Shaping a minibinder for a bacterial response regulator

The surface this binder covers is made of helices, a stretch of strand and the loops between them, with nonpolar and charged side chains lying close together. It belongs to a bacterial DNA-binding response regulator, and the sequence shown may be only one domain of that protein. The binder has 94 residues and three helices.

Target sequence: MNRIPLKISSDPIVFIVDDDAALRDALSSLLRSVGLRVETFPSVAAFVEFQRPEAPSCLVLDVRLQGTSGLDFQNELARSNANLPIVFMTGHGDIAMTVRAMKAGAVDFLAKPFREEDLLDAVNTALEKDKSGRQAHKNFNEIRSRFETLTPREKEIMALAASGLMNKQIAGEIGLSEITVKIHRGHAMKKMCARSFAELVRMAEALELRS

Starting binder: GALELLRRIRDLRLRIVELAREALPGLDETFRERDRAKAEYFEQAEREIAAATDGPEAQHAVAERFLSGYLEQNRQLRKEVDLDAYAEARRRSN

Predicted complex (target, then binder):
């Protein structure tokens, strides 16, 4: 088996899992023709072994797969912390399974035979959802990383502020002067890169610091 | 050809989404609201499928009705976003 180097790119990528080779080729050609990266797989096992790049992604998945259901795989992905948006491809006899997949959080479904426009719409929506989710996760990780640079006093003051206490109340609670609380709050704002106290409170809420 | 038309449709939709994002802050909130509405819709679908005790054909008919309704709702939502983006673009050009 020839080894093909992975492309270094942050461009969106669409994964396709279906056991029908002609369909995989047709969908791949269509999606590539509009500038999307595409990787196709004949099975879930092949997809799981693929080392996915860090890029906005979605999965176009046949709801009925050899040896397992697409719904079972969707549930497995959810348990494994993969927040990969899924667009199901469904056949005539899979209507009830499709309803369950949509209830379970699938982004969309495509009833075979589906129009090319419907595929492109579903994929674009799924890619936008994944991009937005990745950015939110990145933002949270940055906030968390900055929080870990705070001193114990700065963390304590940030948490009390998030609980709604004013500087005077915080000072009374931890046995400091109000001026000293303001100094620690200023340092926390600087380390967190917060432009305002309201932004610092929102960061504290994102970290779930209030009780 | 058809590929050119599909590419133009994609580009138009991407442009409309970008304009809506600029005019409608909180696109992540919009995705969350749609996710909640979708979950409620298919929860109701599951309840009605379970209530269709006349057999698999009756259950299939209920499921097909909900899936078709979802597709029609998505077409209407796309039309509404297109109109809002158009109205905002006209305001900025004036």

All the structures and effects described here come from computation, and none has been measured in an experiment. Every mutation is in the binder, and each design is built from and compared with the parent, the best design up to that point.

1. What does Leu3Phe, near the start of the first helix, do to the starting binder? The modelled interaction stays about the same. Phenylalanine offers a larger, flatter nonpolar surface than leucine, but neither the parent nor this design has a trustworthy position on the target, so no contact can be assigned to either residue. The parent stays.

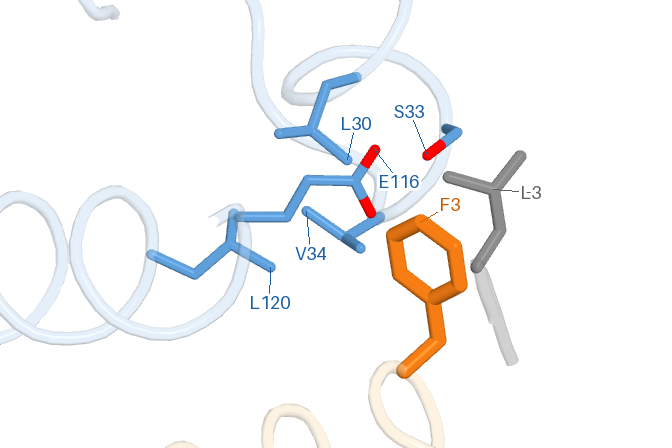
Leu3Phe near target Leu30, Val34 and Leu120, with the old binder laid onto the new pose, the old side chain in gray, the new one in orange and target residues in blue. Each close-up shows one of several predicted models, with close polar atoms joined by dashes; the discussion ignores those that don't recur across predictions.

2. How does the binder respond to Asp28Lys, Lys38Tyr and Glu46Trp, all in the second helix? Together they weaken the modelled interaction. One charge is reversed and two others give way to aromatic rings. With the binder's placement still uncertain, the loss cannot be traced to a contact or to any one mutation, and none is kept.

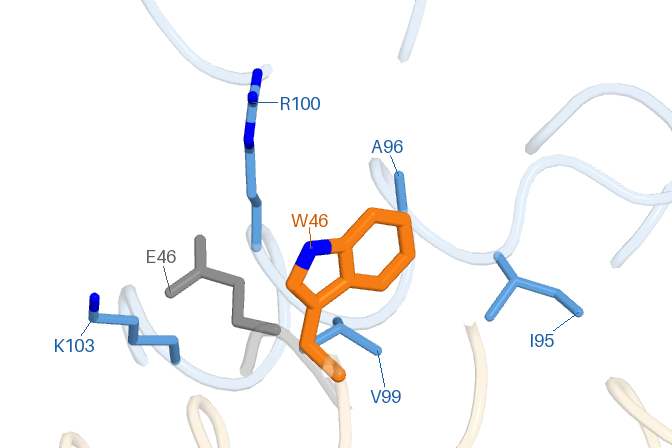
Glu46Trp with target Ile95, Val99, Arg100 and Lys103.

3. What follows from Arg10Met in the first helix, combined with Leu71Tyr and Arg75Glu in the third? The modelled interaction gets weaker. The set removes two positive charges, adds a negative one and introduces a bulky ring. No reliable arrangement of the two proteins emerges to show which change matters, and the parent is retained.

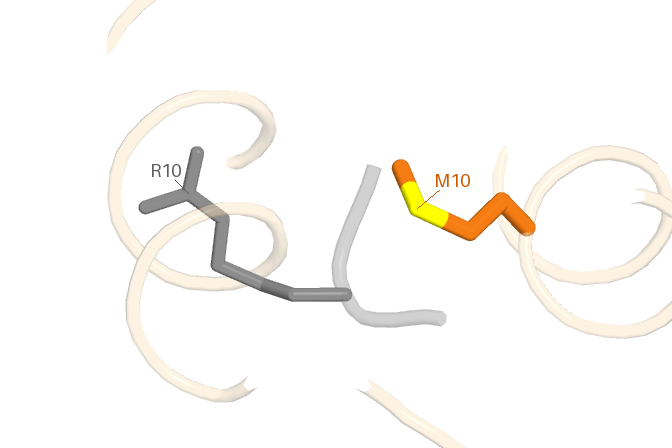
Arg10Met, with the old binder laid onto the new pose and no target residue near enough to draw.

4. Does it matter if Phe31Ile and Glu46Leu in the second helix are joined by Asn74Arg in the third? There is no real change in the modelled interaction. The binder still lacks a settled position, so this result is poor evidence that these sites would accept such changes within a well-formed interface. The mutations are left behind.

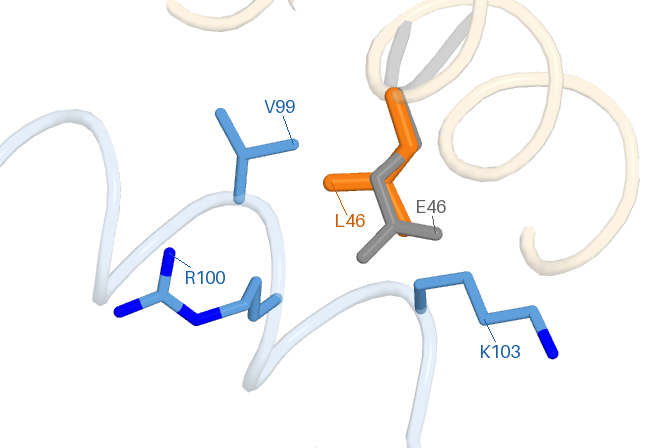
Glu46Leu with target Val99, Arg100 and Lys103.

5. What is the effect of Ala63Val alone, in the third helix? It makes the modelled interaction weaker. Valine branches close to the backbone, takes more room than alanine and is less comfortable in a helix. Either bulk or helix strain could contribute, but there are no dependable contacts to test those ideas against. Ala63 stays.

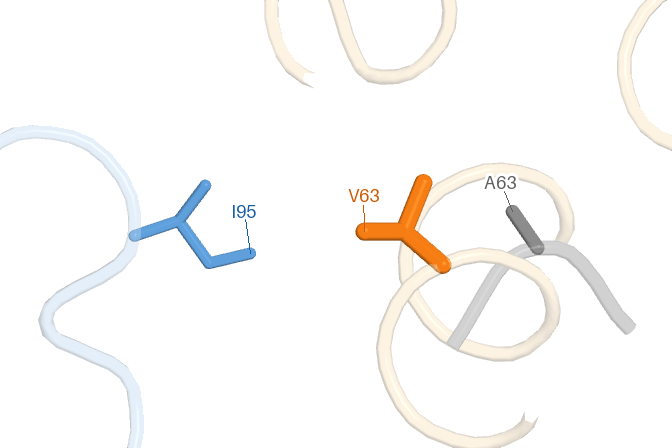
Ala63Val beside target Ile95, with the old binder laid onto the new pose.

6. What if the first helix takes a smaller side chain, with Leu3Ala? The modelled interaction is essentially unchanged, and the binder's location remains unresolved. Since both enlarging and shrinking this residue make little difference, position 3 seems to have little influence in this parent, which is kept.

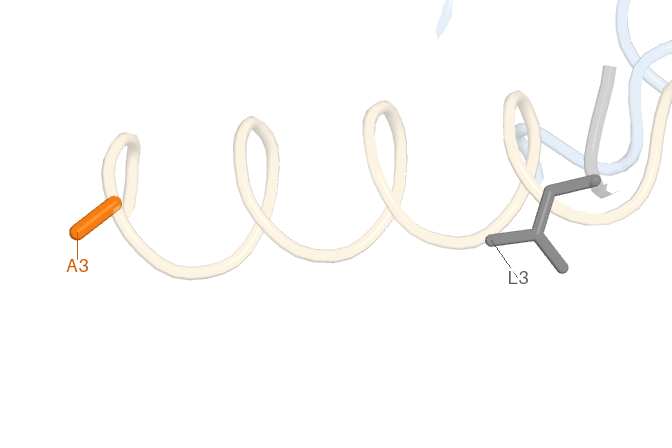
Leu3Ala, with the old binder laid onto the new pose and no target residue within drawing range.

7. What happens with Leu71Gln, in the third helix? The modelled interaction becomes much stronger. The binder now takes a well-defined position, with Gln71 resting against Phe109 on the target's strand. Glutamine can lay its carbon chain against a ring while its polar tip stays in water. It may suit a partly exposed site better than leucine, although this contact alone hardly explains so large a gain. This design becomes the parent.

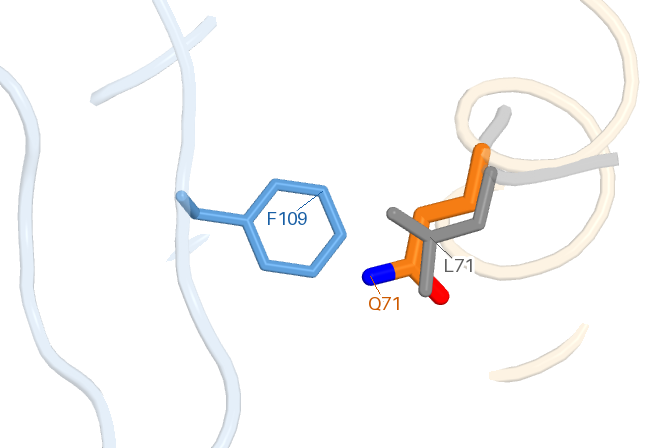
Leu71Gln beside target Phe109.

8. How does this parent fare with Leu24Ile in a loop, Glu43Asp in the second helix and Arg78Gly in the third? The modelled interaction is far weaker, and the defined placement is lost. In the parent, Leu24 has no consistent partner, while Glu43 forms a salt bridge with target Lys103 and Arg78 forms one with target Asp121. Aspartate keeps the charge but shortens the reach, and glycine removes the side chain and tends to loosen a helix. Disrupted charge pairs are a plausible cause, but the mutations cannot be judged separately. All are discarded.

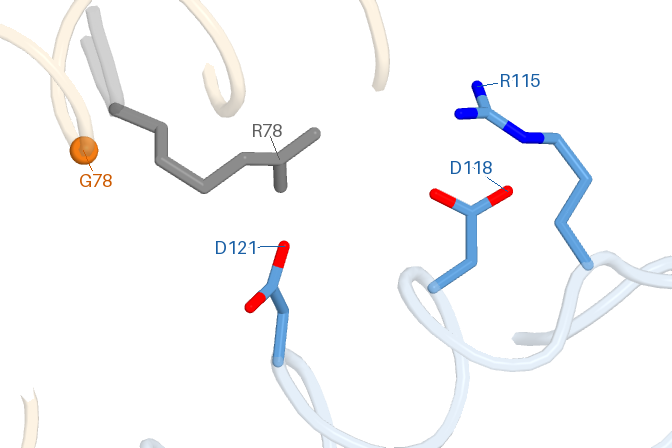
Arg78Gly with target Arg115, Asp118 and Asp121.

9. What does Glu46Trp do on its own in the second helix, now that the parent carries Gln71? The modelled interaction weakens sharply. Glu46 lies along target Lys103 and pairs with its positive charge. Tryptophan is uncharged and much bulkier, and with it the binder can no longer be placed reliably. The site appears to suit a flexible acid better than a large ring, and Glu46 remains.

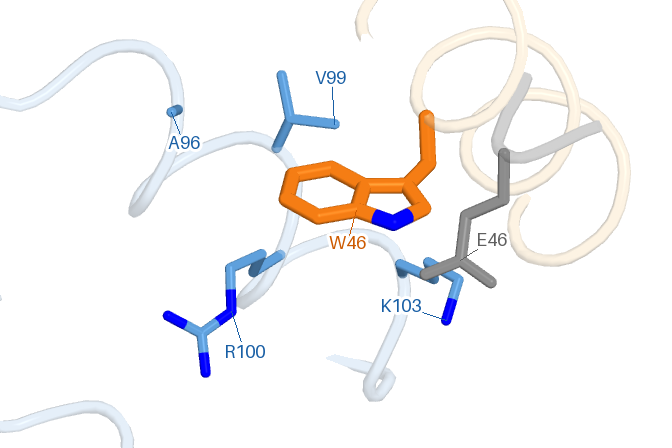
Glu46Trp with target Ala96, Val99, Arg100 and Lys103.

10. How does Phe42Trp, one turn earlier on that helix, compare with the parent? Its modelled interaction is much weaker. Phe42 nestles against target Val99, Met102 and Lys103, whose long side chain also offers nonpolar surface. With tryptophan, no clear binding arrangement survives. The larger double ring may not fit the space that phenylalanine fills, so the parent keeps Phe42.

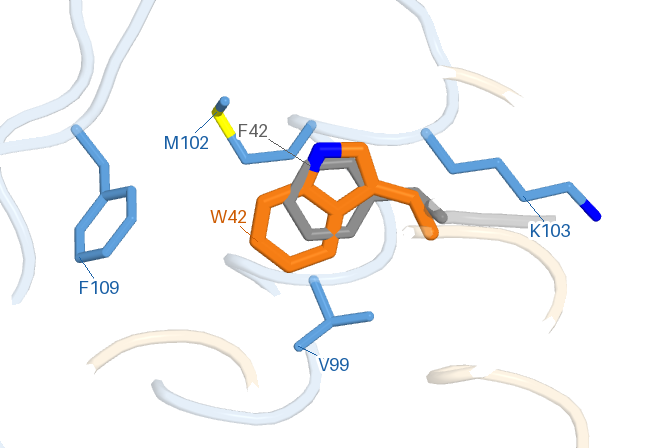
Phe42Trp with target Val99, Met102, Lys103 and Phe109.

11. What comes of Arg13Gln, in the first helix? The modelled interaction holds about level. Arg13 makes a salt bridge with target Asp121, whereas Gln13 has no lasting contact with the target, and the binder moves to a different position. That salt bridge therefore seems dispensable, at least when a polar residue takes arginine's place. The parent carries on with Arg13.

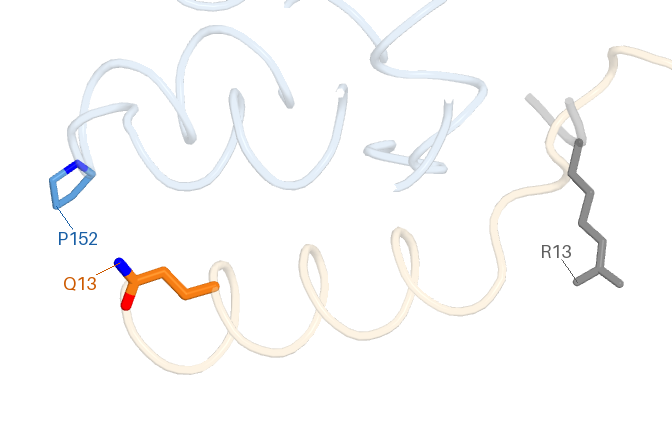
Arg13Gln near target Pro152, with the old binder laid onto the new pose.

12. What does Glu43Pro do in the second helix? The modelled interaction suffers a large loss, and the binder's position becomes uncertain. Glu43 both touches target Lys103 and forms a salt bridge with it. Proline removes that charge and also lacks the backbone hydrogen that a helix needs, so it may distort the stretch carrying the binder's Phe42 and Glu46. This design cannot separate the two effects, and it is dropped.

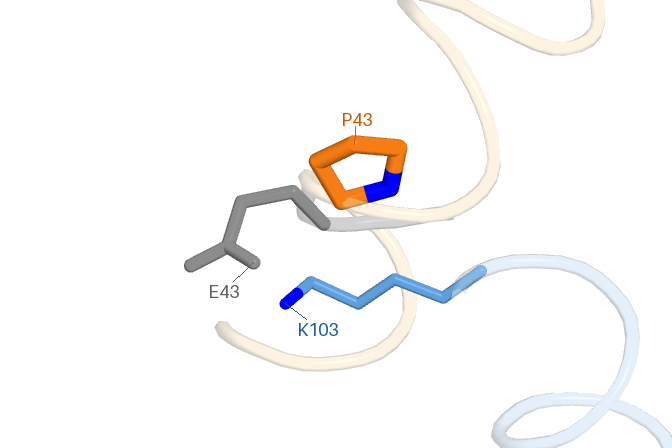
Glu43Pro beside target Lys103.

13. What is the result of Leu67Ala, in the third helix? The modelled interaction comes out weaker. Leu67 spans a nonpolar patch of target Ile95, Thr98, Val99 and Phe109, and alanine reaches only Phe109. Elsewhere, binder Lys38 comes against target Met102 and binder Arg75 gains a salt bridge with target Asp118. These additions apparently do not make up for the lost packing in this arrangement, and the parent stands.

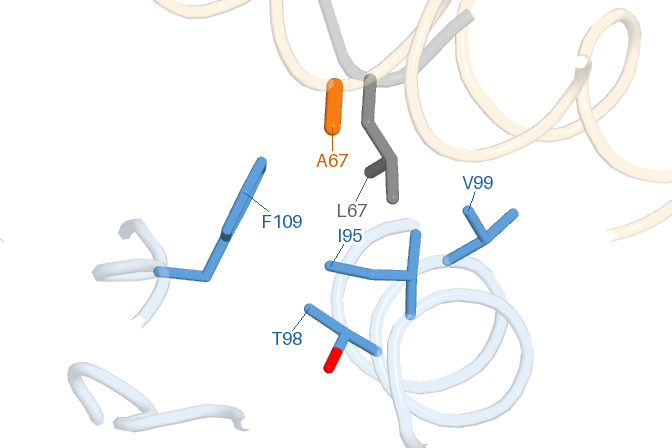
Leu67Ala with target Ile95, Thr98, Val99 and Phe109.

14. How does the first helix take Arg13Met? The modelled interaction becomes far weaker, leaving no dependable placement. Methionine cannot form arginine's salt bridge with target Asp121, but glutamine also gives up that bridge at little cost, so its loss is not a sufficient explanation. The position may prefer a polar side chain, though the contacts do not establish why. Arg13 is retained.

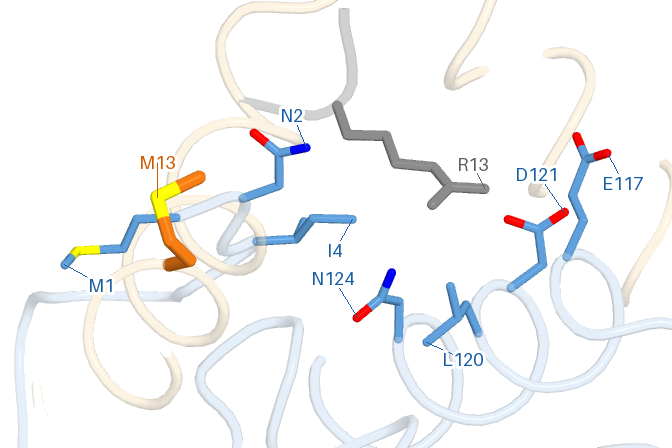
Arg13Met near target Glu117, Leu120, Asp121 and Asn124, with the variant laid onto the earlier design's pose.

15. What happens when Leu67Gly removes that side chain from the third helix altogether? The modelled interaction gets much stronger. Glycine only grazes target Ile95 and Phe109, but the binder shifts and other contacts appear. Its Tyr70 settles against target Phe109, its Gln71 hydrogen bonds to the backbone of that same residue, and its Arg78 meets target Asp118. Binder Lys38 also loses its unfavorable closeness to the positively charged target Lys129. Since alanine here does worse than leucine, smaller is not simply better, and the gain probably comes from the new seating that glycine permits. This design is the new parent.

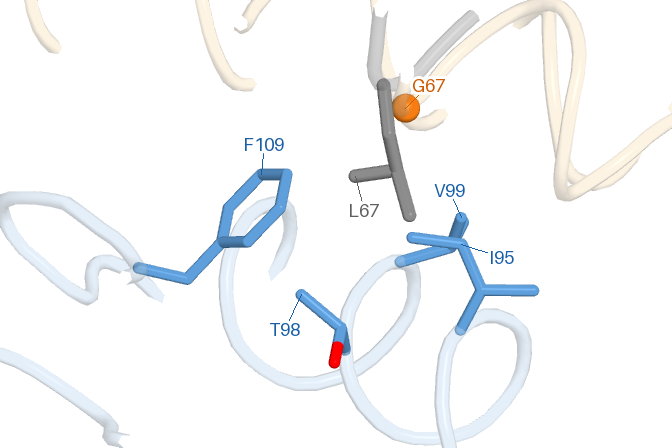
Leu67Gly with target Ile95, Thr98, Val99 and Phe109.

16. What do Ala23Gly in a loop and His60Arg and Gly67Leu in the third helix do together? They make the modelled interaction stronger. Position 23 has no regular contact with the target before or after. His60 rests on target Ile95, while Arg60 only brushes target His92 and Ile95. The restored Leu67 again covers target Ile95, Thr98, Val99 and Phe109. Binder Gln71 gives up its backbone hydrogen bond, and binder Arg78 moves its packing from target Asp118 to Glu117.

Refilling the nonpolar patch is a tempting explanation, but the earlier parent with Leu67 falls well behind the glycine design. The present design differs from that earlier parent only by Ala23Gly and His60Arg, so one or both must matter, in a way their sparse contacts do not explain. All three mutations are carried forward.

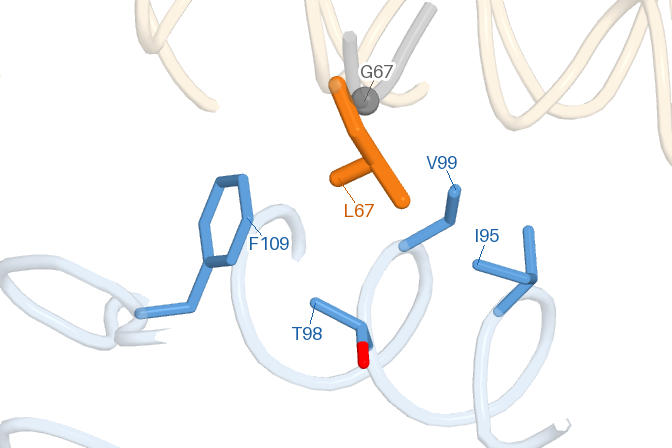
Gly67Leu with target Ile95, Thr98, Val99 and Phe109.

17. How does Phe42Leu in the second helix affect this parent? The modelled interaction is greatly weakened. Leucine still touches target Val99 and Met102 but trades Lys103 for Phe109, and the binder shifts. Binder Lys38 and Glu43 gain salt bridges with target Asp108 and Lys103, respectively, and binder Glu64 reaches target His92. However, binder Leu27 leaves target Glu128 and Ser132, and binder Asp28 also loses Ser132. With both a larger and a smaller replacement faring badly, phenylalanine's shape seems to help seat the whole second helix. The parent is kept.

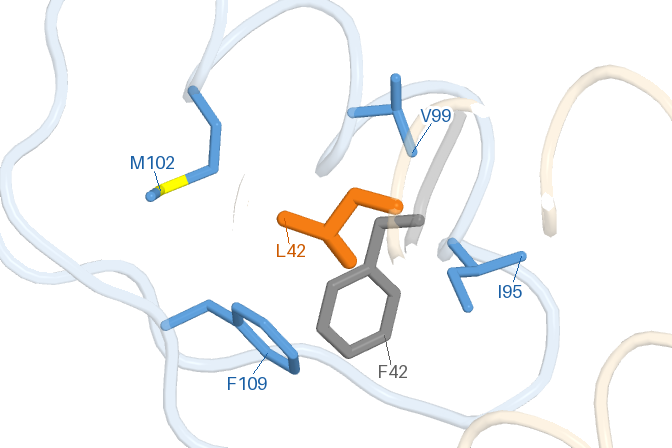
Phe42Leu with target Ile95, Val99, Met102 and Phe109, with the old binder laid onto the new pose.

The best design overall is design 16, which differs from the start by Ala23Gly, His60Arg and Leu71Gln. Its modelled interaction is far stronger than the starting binder's, and its interface is predicted with confidence.

Final binder: GALELLRRIRDLRLRIVELAREGLPGLDETFRERDRAKAEYFEQAEREIAAATDGPEAQRAVAERFLSGYQEQNRQLRKEVDLDAYAEARRRSN

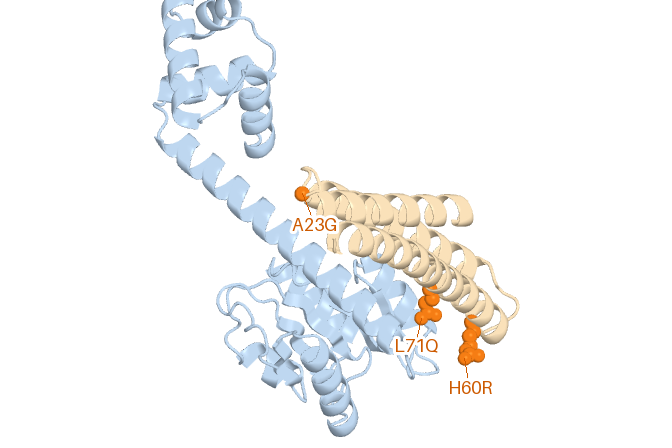
The whole final complex, with the target in pale blue, the binder in pale orange and the side chains that differ from the start as orange spheres.

The predictions favor a binder that covers the target's nonpolar patch around Ile95, Val99, Met102 and Phe109 with side chains of well-matched size. In the best design these are phenylalanine at binder position 42, leucine at 67 and tyrosine at 70, with glutamine at 71 beside target Phe109. Position 67 depends on its context: glycine also does well when the binder shifts, while alanine does not. Gly23 and Arg60 are favored as a pair, with their separate roles unknown.

Around that center, the modelled interface uses long, complementary polar side chains. Binder Glu43 and Glu46 lie against target Lys103, with Glu46 forming a salt bridge, and binder Arg13, Arg75 and Arg78 face the acidic stretch containing target Asp118 and Asp121. Further support comes from binder Leu27 and Phe31 against target Glu128 and Ser132, and from binder Asp35 pairing with target Lys129, though none of these three is tested alone.

On the binder, the predictions argue against tryptophan or leucine at 42, tryptophan at 46, proline at 43, methionine at 13 and, less firmly, valine at 63. They also discourage accepting new salt bridges as progress when they come at the cost of a snug fit across the target's surface.